User: The target is the protein-export protein SecB from Sphingopyxis alaskensis: MADETSADINNPALQPNGEDTSPAIGLISQYVKDLSFENPNAPAVYQWQGAPQVDVQFNIAADSVGDNLYEVLLKIDVTSKTDKGTSFVIELKYAGLFGVRNVPDDQLQPFFLAEAPRILFPFARRVVADAVQDGGFPALLLEPIDFHGLFMQQVQAAQGEQVGDGAPVGQA

The starting design is a 91-residue minibinder: MSEEDRRRIREKEAEIVEILRRYRAGERRQEDFIRFKMLVVELYMILGNYGEVRRFMEEIMRRVLPSEEDFRRMMASMEDFMRRFLRYFRQ

Folding the sequences together gives this model.
């Protein structure tokens, strides 16, 4: 069972005895931490006409869970409703587990509040779409979110510069 | 390497051994696969290079997994994970 990485010579992080002190962040695993789906007006809801209004709210949290390990939680709340009432409600907590090496704390905040949600969002949107479809509704594919743009708006508002629109993250 | 680092490595080795014993017994728990990946990354953060992690893990796997098939499968799984992880880690 010889060294299978002999072609790695140009990659310092993969070198066998090589030292790796470069700043870096990497994804270890991701998973659904919590998911609830409610369909409170079934089966009458399947006869309702008219396009529903869909409200999407996001919340992002990051917690240290070990030495150089962080869990980033992307919380997505979806409510679909019509004039006759609620079609469905979803609460999703989707998590990513990240390893961090030699990254200063002031660089971690932009990563956890913008880049990590961007990485996790496509997977979280699939979980939402599957739940909606299993509920008997047309598949709901959440539109892409500019998490970096929203983060930059929050930073600018906190600094007292030109106030962005201040809209909550996740308006669909 | 500090005494704290050595203690943490011994604790992680104990957890790895328990995961490998369940795998040897035929168990395939999703939480074990996640915890295994965490432990390998944590060892990487302490030891500072992948070559030392690979040698350390190989010795444990040889001790715990007598089946050559199980050994090769777990080593390949770990190496595939770390190759993908280190590719992202350099971002």
């Amino acid at each position: 069972m010889a060294d299978e990485t002999s072609a790695d010579i140009n990659n310092p992080a993969l070198q066998p005895n090589g030292e790796d002190t470069s700043p870096a962040i990497g994804l270890i695993s991701q998973y659904v931490k919590d998911l609830s789906f409610e369909n409170p007006n079934a089966p009458a809801v399947y006869q309702w006409q008219g396009a529903p209004q869909v409200d999407v709210q996001f919340n992002i949290a990051a917690d240290s869970v070990g030495d150089n390990l962080y869990e980033v939680l992307l919380k997505i709340d979806v409510t679909s409703k019509t004039d006759k009432g609620t079609s469905f409600v979803i609460e999703l907590k989707y998590a990513g587990l990240f390893g961090v090496r030699n990254v200063p704390d002031d660089q971690l905040q932009p990563f956890f509040l913008a880049e990590a949600p961007r990485i996790l969002f496509p997977f979280a949107r699939r979980v939402v779409a599957d739940a909606v479809q299993d509920g008997g509704f047309p598949a709901l594919l959440l539109e892409p979110i500019d998490f970096h743009g929203l983060f930059m708006q929050q930073v600018q508002a906190a600094q007292g510069e030109q106030v962005g629109d201040g809209a909550p993250v996740g308006q669909a | 390497m500090s005494e704290e680092d050595r203690r943490r490595i011994r604790e992680k080795e104990a957890e790895i051994v328990e995961i490998l014993r369940r795998y040897r017994a035929g168990e395939r728990r999703q939480e074990d696969f996640i915890r295994f990946k965490m432990l390998v990354v944590e060892l990487y953060m302490i030891l500072g290079n992948y070559g030392e992690v690979r040698r350390f893990m190989e010795e444990i796997m040889r001790r715990v997994l007598p089946s050559e098939e199980d050994f090769r499968r777990m080593m390949a799984s770990m190496e595939d994970f770390m190759r993908r992880f280190l590719r992202y880690f350099r971002q």

How does it sit on the target?

Model: This four-helix design cannot be placed with any confidence. All structures and outcomes here are computed, and none has been tested experimentally.

User: What does F89M do in the binder's helix 4?

Model: Phe89 has no reliable contacts to compare, and the mutant ranks about the same, so the start remains the current lead. Met89 lies against the target's Ala24 and Ile25, without evident benefit.

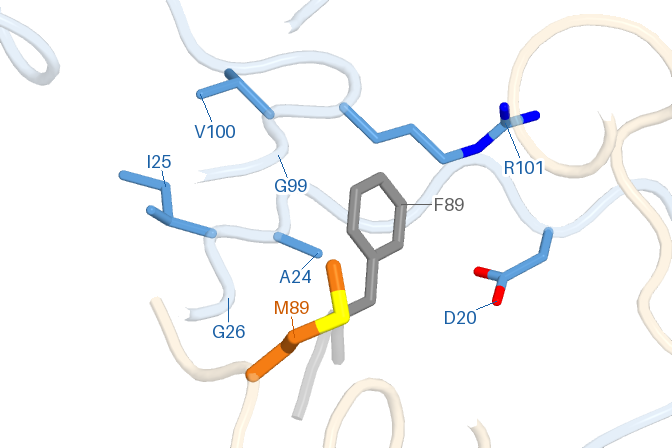
F89M near target Ala24 and Ile25, with the old side chain gray, the new one orange and target residues blue. The close-ups each come from a single predicted structure, whose polar contacts are dashed; some don't hold up in repeat predictions, and the text doesn't count them.

User: And M45F, in helix 2?

Model: Met45 likewise has no defined partners. The calculation favors this substitution, making it the current lead. Phe45 rests on the target's loop residue Asn68 and strand residues Gly99, Val100 and Arg101. A rigid ring may settle well over the space that glycine leaves open.

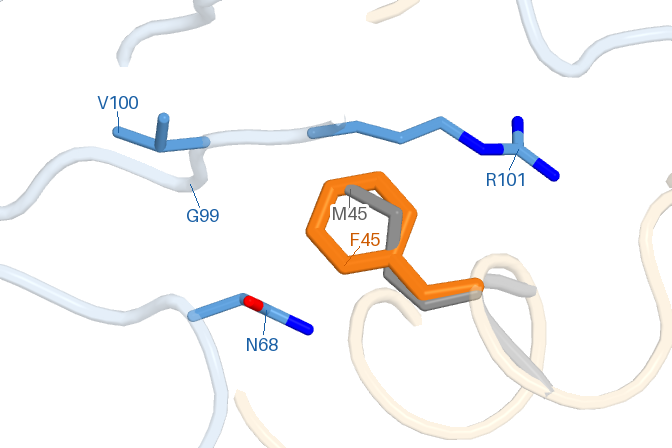
M45F with target Asn68, Gly99, Val100 and Arg101.

User: What about M61I+F89M?

Model: Met61, in helix 3, has no lasting contact, while Phe89 covers the target strand at Ala24, Ile25 and Gly26. The ranking hardly moves, and neither substitution is kept. Met89 covers the same residues, suggesting that a ring is unnecessary there.

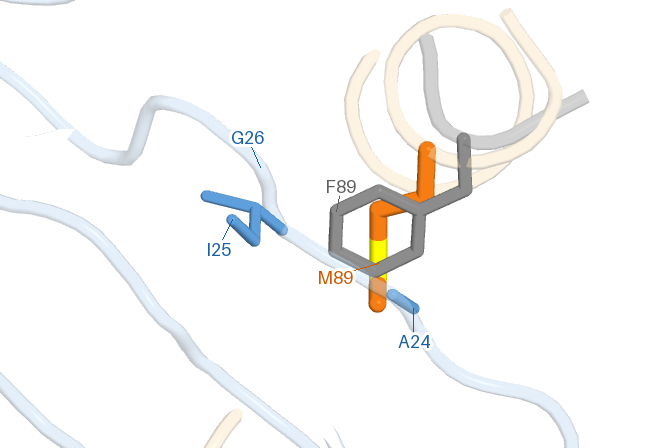
F89M with target Ala24, Ile25 and Gly26.

User: How does L47F+S77M+F81M fare?

Model: Leu47 in helix 2 and Ser77 in helix 4 lie off the interface; Phe81, also in helix 4, meets the target's Ile28. The mutant ranks level with the current lead, which stays. Met81 only grazes Ile28, but new contacts with the target's Asp67 may compensate.

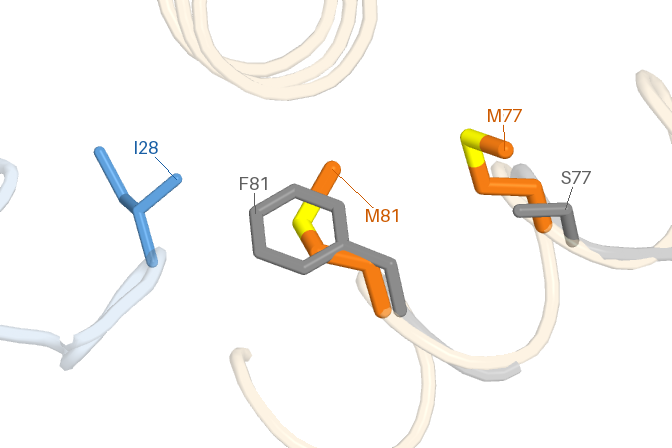
S77M+F81M with target Ile28.

User: And E59D+L65I+F89L?

Model: Glu59 in helix 3 and loop residue Leu65 have no steady partners, while Phe89 covers target Ala24 to Gly26. The mutant probably ranks worse and is dropped. Leu89 keeps those contacts and hydrogen bonds appear elsewhere, so the contacts do not explain the result.

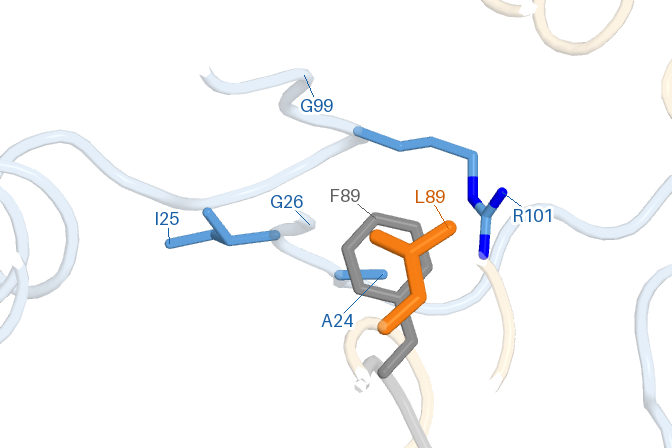
F89L with target Ala24, Ile25 and Gly26.

User: What happens with E42R+Y44E+F45L, all in helix 2?

Model: Glu42 leans on the target's Leu69, Tyr44 hydrogen-bonds to its Asp20, and Phe45 covers its Gly99 patch. The modelled interface deteriorates sharply, and the mutant is discarded. No reliable placement remains. Changing charges while removing two rings plausibly disrupts this face, though no single substitution can be blamed.

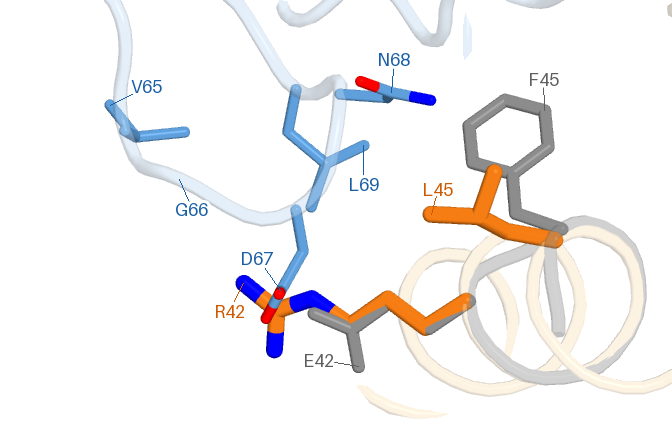
E42R+F45L with target Val65 through Leu69.

User: What about M1T+R21V?

Model: Neither terminal Met1 nor Arg21 in helix 1 holds the target. The calculation is indifferent, so the current lead stands. The replacements also lack steady contacts, although the binder shifts.

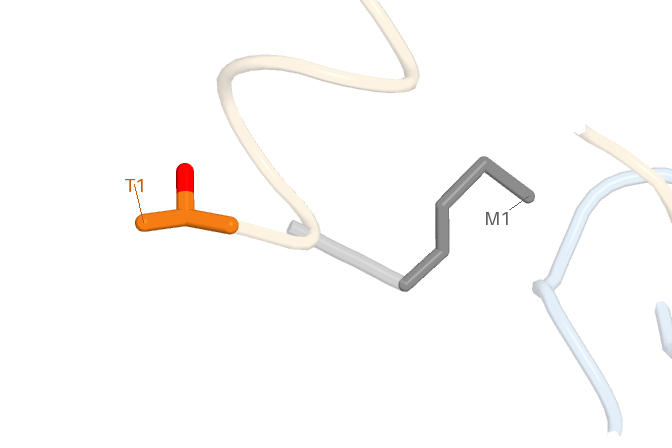
M1T, with no target residue close enough to draw.

User: And I9N+F81E?

Model: Ile9, in helix 1, has no stable target partner; Phe81 touches the target's Ile28. The pair is strongly disfavored and set aside. The binder loses its defined position. Since methionine is tolerated at 81, the trouble may be a charge beside hydrophobic Ile28, or Asn9 may destabilize its helix.

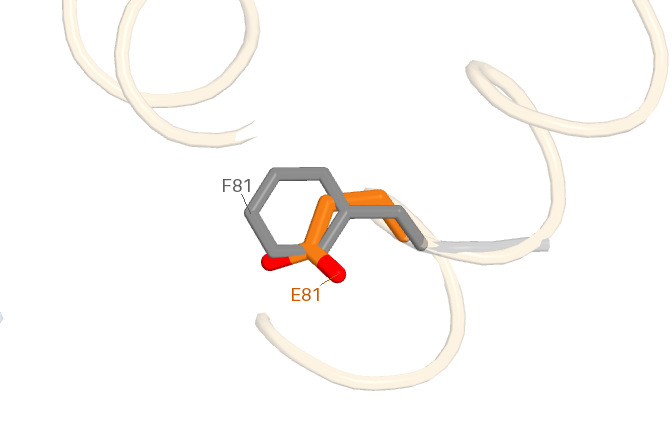
F81E, with no target residue within drawing range.

User: What does F45M+L47F do?

Model: Phe45 sits on target Asn68 and Gly99 to Arg101, while Leu47 is uninvolved. The ranking is essentially unchanged, and the current lead stays. Met45 reaches the same patch and Phe47 brushes the target's Gly18, so the ring at 45 seems dispensable in this setting.

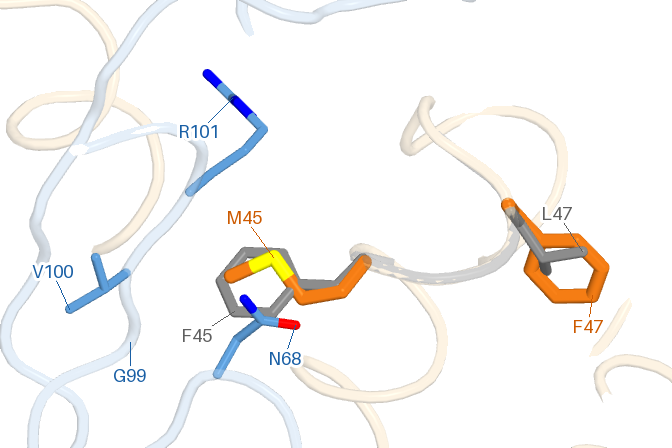
F45M+L47F with target Asn68 and Gly99 through Arg101.

User: How about R21W+Y44N+F56V?

Model: Of these, only Tyr44 engages the target, hydrogen-bonding to its Asp20. The mutant ranks far worse and is not kept. Its placement becomes uncertain. Asparagine may be too short to replace tyrosine, or shrinking Phe56 in helix 3 may loosen the binder's own packing.

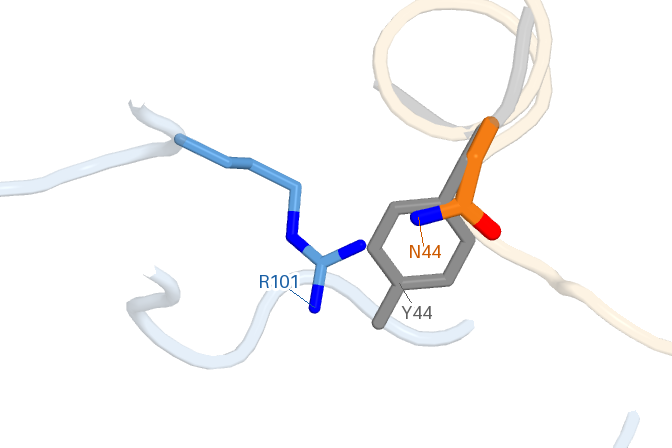
Y44N with target Arg101.

User: And F45M+E52L?

Model: Phe45 covers the target's Gly99 patch; Glu52, in helix 3, has no persistent contact. This pair is computed to be highly unfavorable and is dropped. No convincing arrangement survives. Met45 is tolerated alongside Phe47, so Leu52 or the combination may be responsible, for reasons the contacts do not reveal.

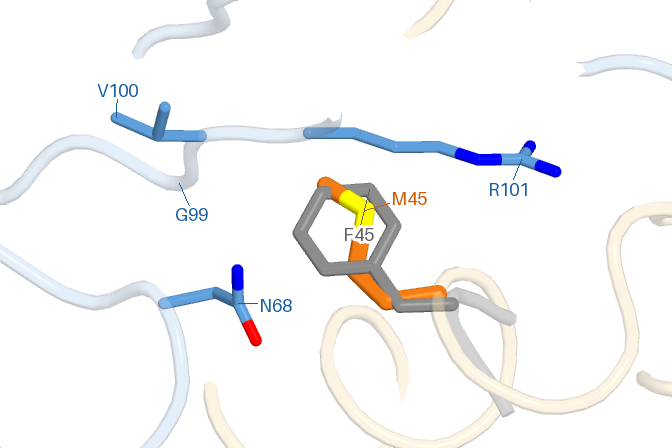
F45M with target Asn68, Gly99, Val100 and Arg101.

User: What about R6E+F45M?

Model: Arg6, in helix 1, makes no steady contact, and Phe45 occupies its usual patch. The result is roughly a tie, leaving the current lead in place. Met45 keeps only target Asn68 and Arg101, but the binder's Tyr44 gains a hydrogen bond to that arginine, perhaps offsetting the loss.

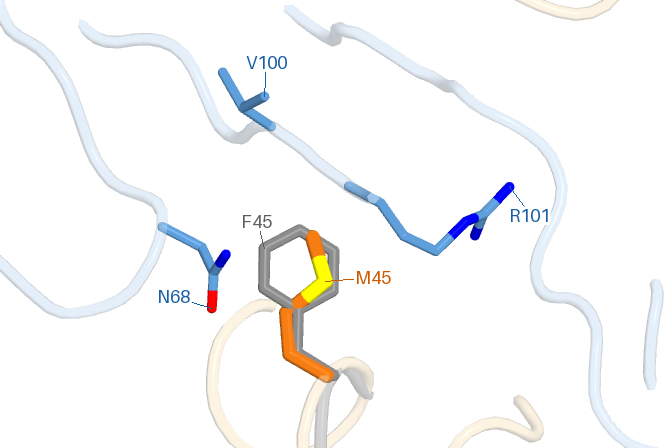
F45M with target Asn68, Val100 and Arg101.

User: What does Y88Q+F89L do in helix 4?

Model: Tyr88 lies against target Ile25, Gly26 and Ile119, and Phe89 against target Ala24 to Gly26. The modelled interface improves, and this becomes the current lead. Gln88 hydrogen-bonds to the backbone of the target's Leu27, while Leu89 meets its Ala24, Ile25 and Arg101. The binder's Lys12 also pairs with target Asp67, as it does in several neutral mutants. The backbone bond is therefore a likelier explanation, though neither substitution is isolated.

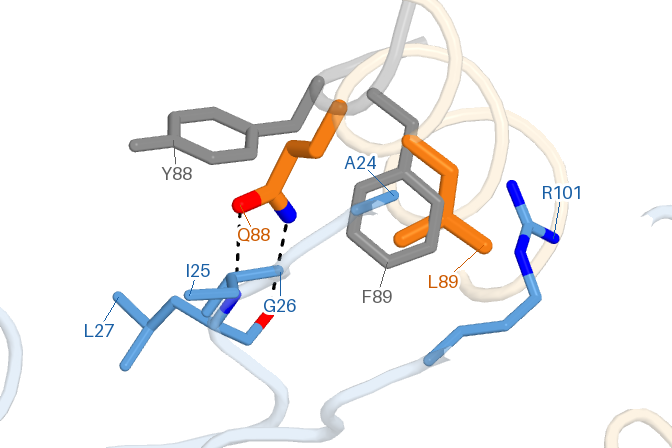
Y88Q+F89L with target Ala24 through Leu27 and Arg101.

User: And R29K+Q88S+L89M?

Model: Loop residue Arg29 is off the interface, Gln88 touches target Gly26 and Leu27, and Leu89 touches target Ala24, Ile25 and Arg101. The mutant ranks better, and all three substitutions carry forward. Ser88 retains the backbone bond with less packing, Met89 meets target Ala24 and Arg101, and Lys29 stays unengaged. Serine may make that bond with less flexibility to lose, but the credit cannot be divided.

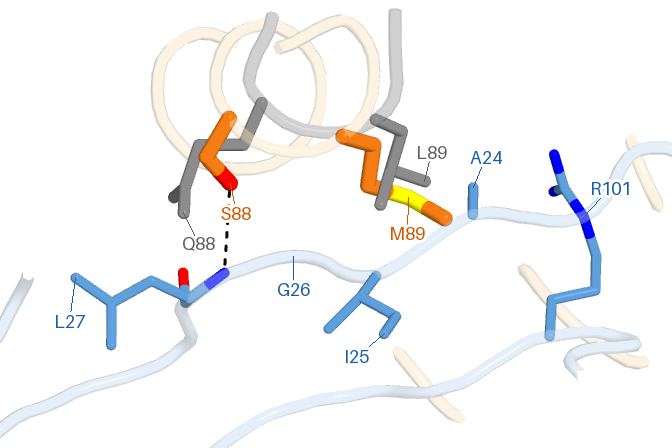
Q88S+L89M with target Ala24 through Leu27 and Arg101.

User: How does L43I+R73E fare?

Model: Neither Leu43 in helix 2 nor Arg73 in helix 4 contacts the target consistently. The calculation slightly favors the mutant, which becomes the current lead. The binder shifts, but neither new residue gains a partner, leaving the small gain unexplained.

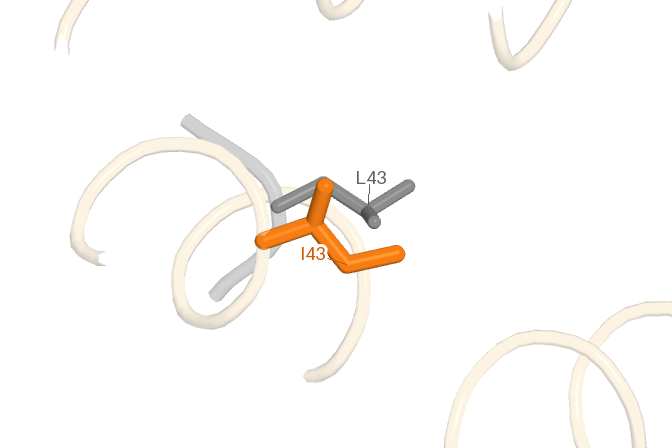
L43I, with no target residue near enough to show.

User: What about M1R+N49S+M89L?

Model: Met1 is unengaged, loop residue Asn49 skims target Asn17, and Met89 now spans target Ala24 to Gly26 and Arg101. The mutant is disfavored and dropped. Arg1 forms a backbone hydrogen bond to target Asn10 and Ser49 meets target Gly18, while Leu89 keeps only target Ala24 and Ile25. Contacts near the target's N-terminus may not repay the reduced strand coverage, although leucine at 89 also occurs in a favored mutant.

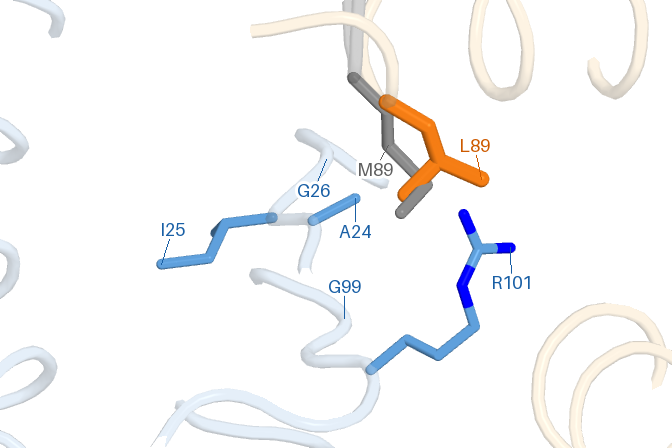
M89L with target Ala24, Ile25, Gly26 and Arg101.

User: Which design is best overall, and what does this target want?

Model: The best carries R29K+L43I+M45F+R73E+Y88S+F89M: MSEEDRRRIREKEAEIVEILRRYRAGERKQEDFIRFKMLVVEIYFILGNYGEVRRFMEEIMRRVLPSEEDFREMMASMEDFMRRFLRSMRQ

It ranks far better than the start, with a moderately confident predicted interface.

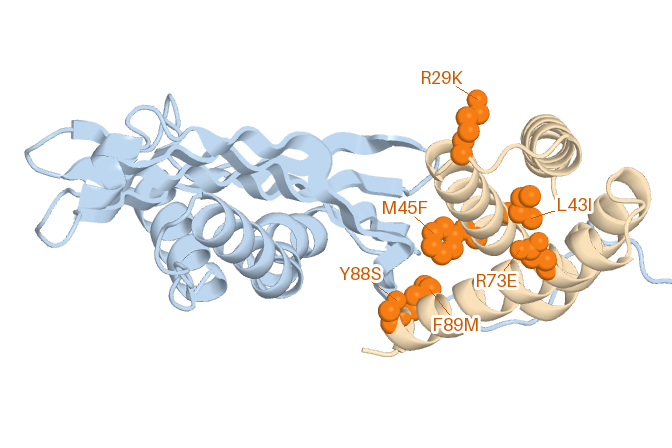
The whole final complex, with the target pale blue, the binder pale orange and side chains that differ from the start as orange spheres.

The predictions favor hydrophobic side chains from helices 2 and 4 across the target's strands. Phe45 covers the target's Gly99 patch, where methionine works only in some combinations. Val41, Phe81 and Phe85 gather on its Ile28, Met38 meets its Val65, Leu69 and Leu97, and Ile34 meets its Tyr31. Position 89 suits a nonpolar side chain, not necessarily aromatic, beside target Ala24.

Around these, the favored design places polar groups: a small hydrogen-bonding residue at 88 for the target's Leu27 backbone, Tyr44 for its Arg101, positive Arg8 and Lys12 for its Asp67, and Glu42 for that aspartate's backbone, despite their like charges.

The predictions caution against a charge at 81, shorter polar residues at 44, remodelling 42, 44 and 45 together, and pairing Met45 with Leu52. Each warning comes from combined substitutions, so the individual causes remain inferences.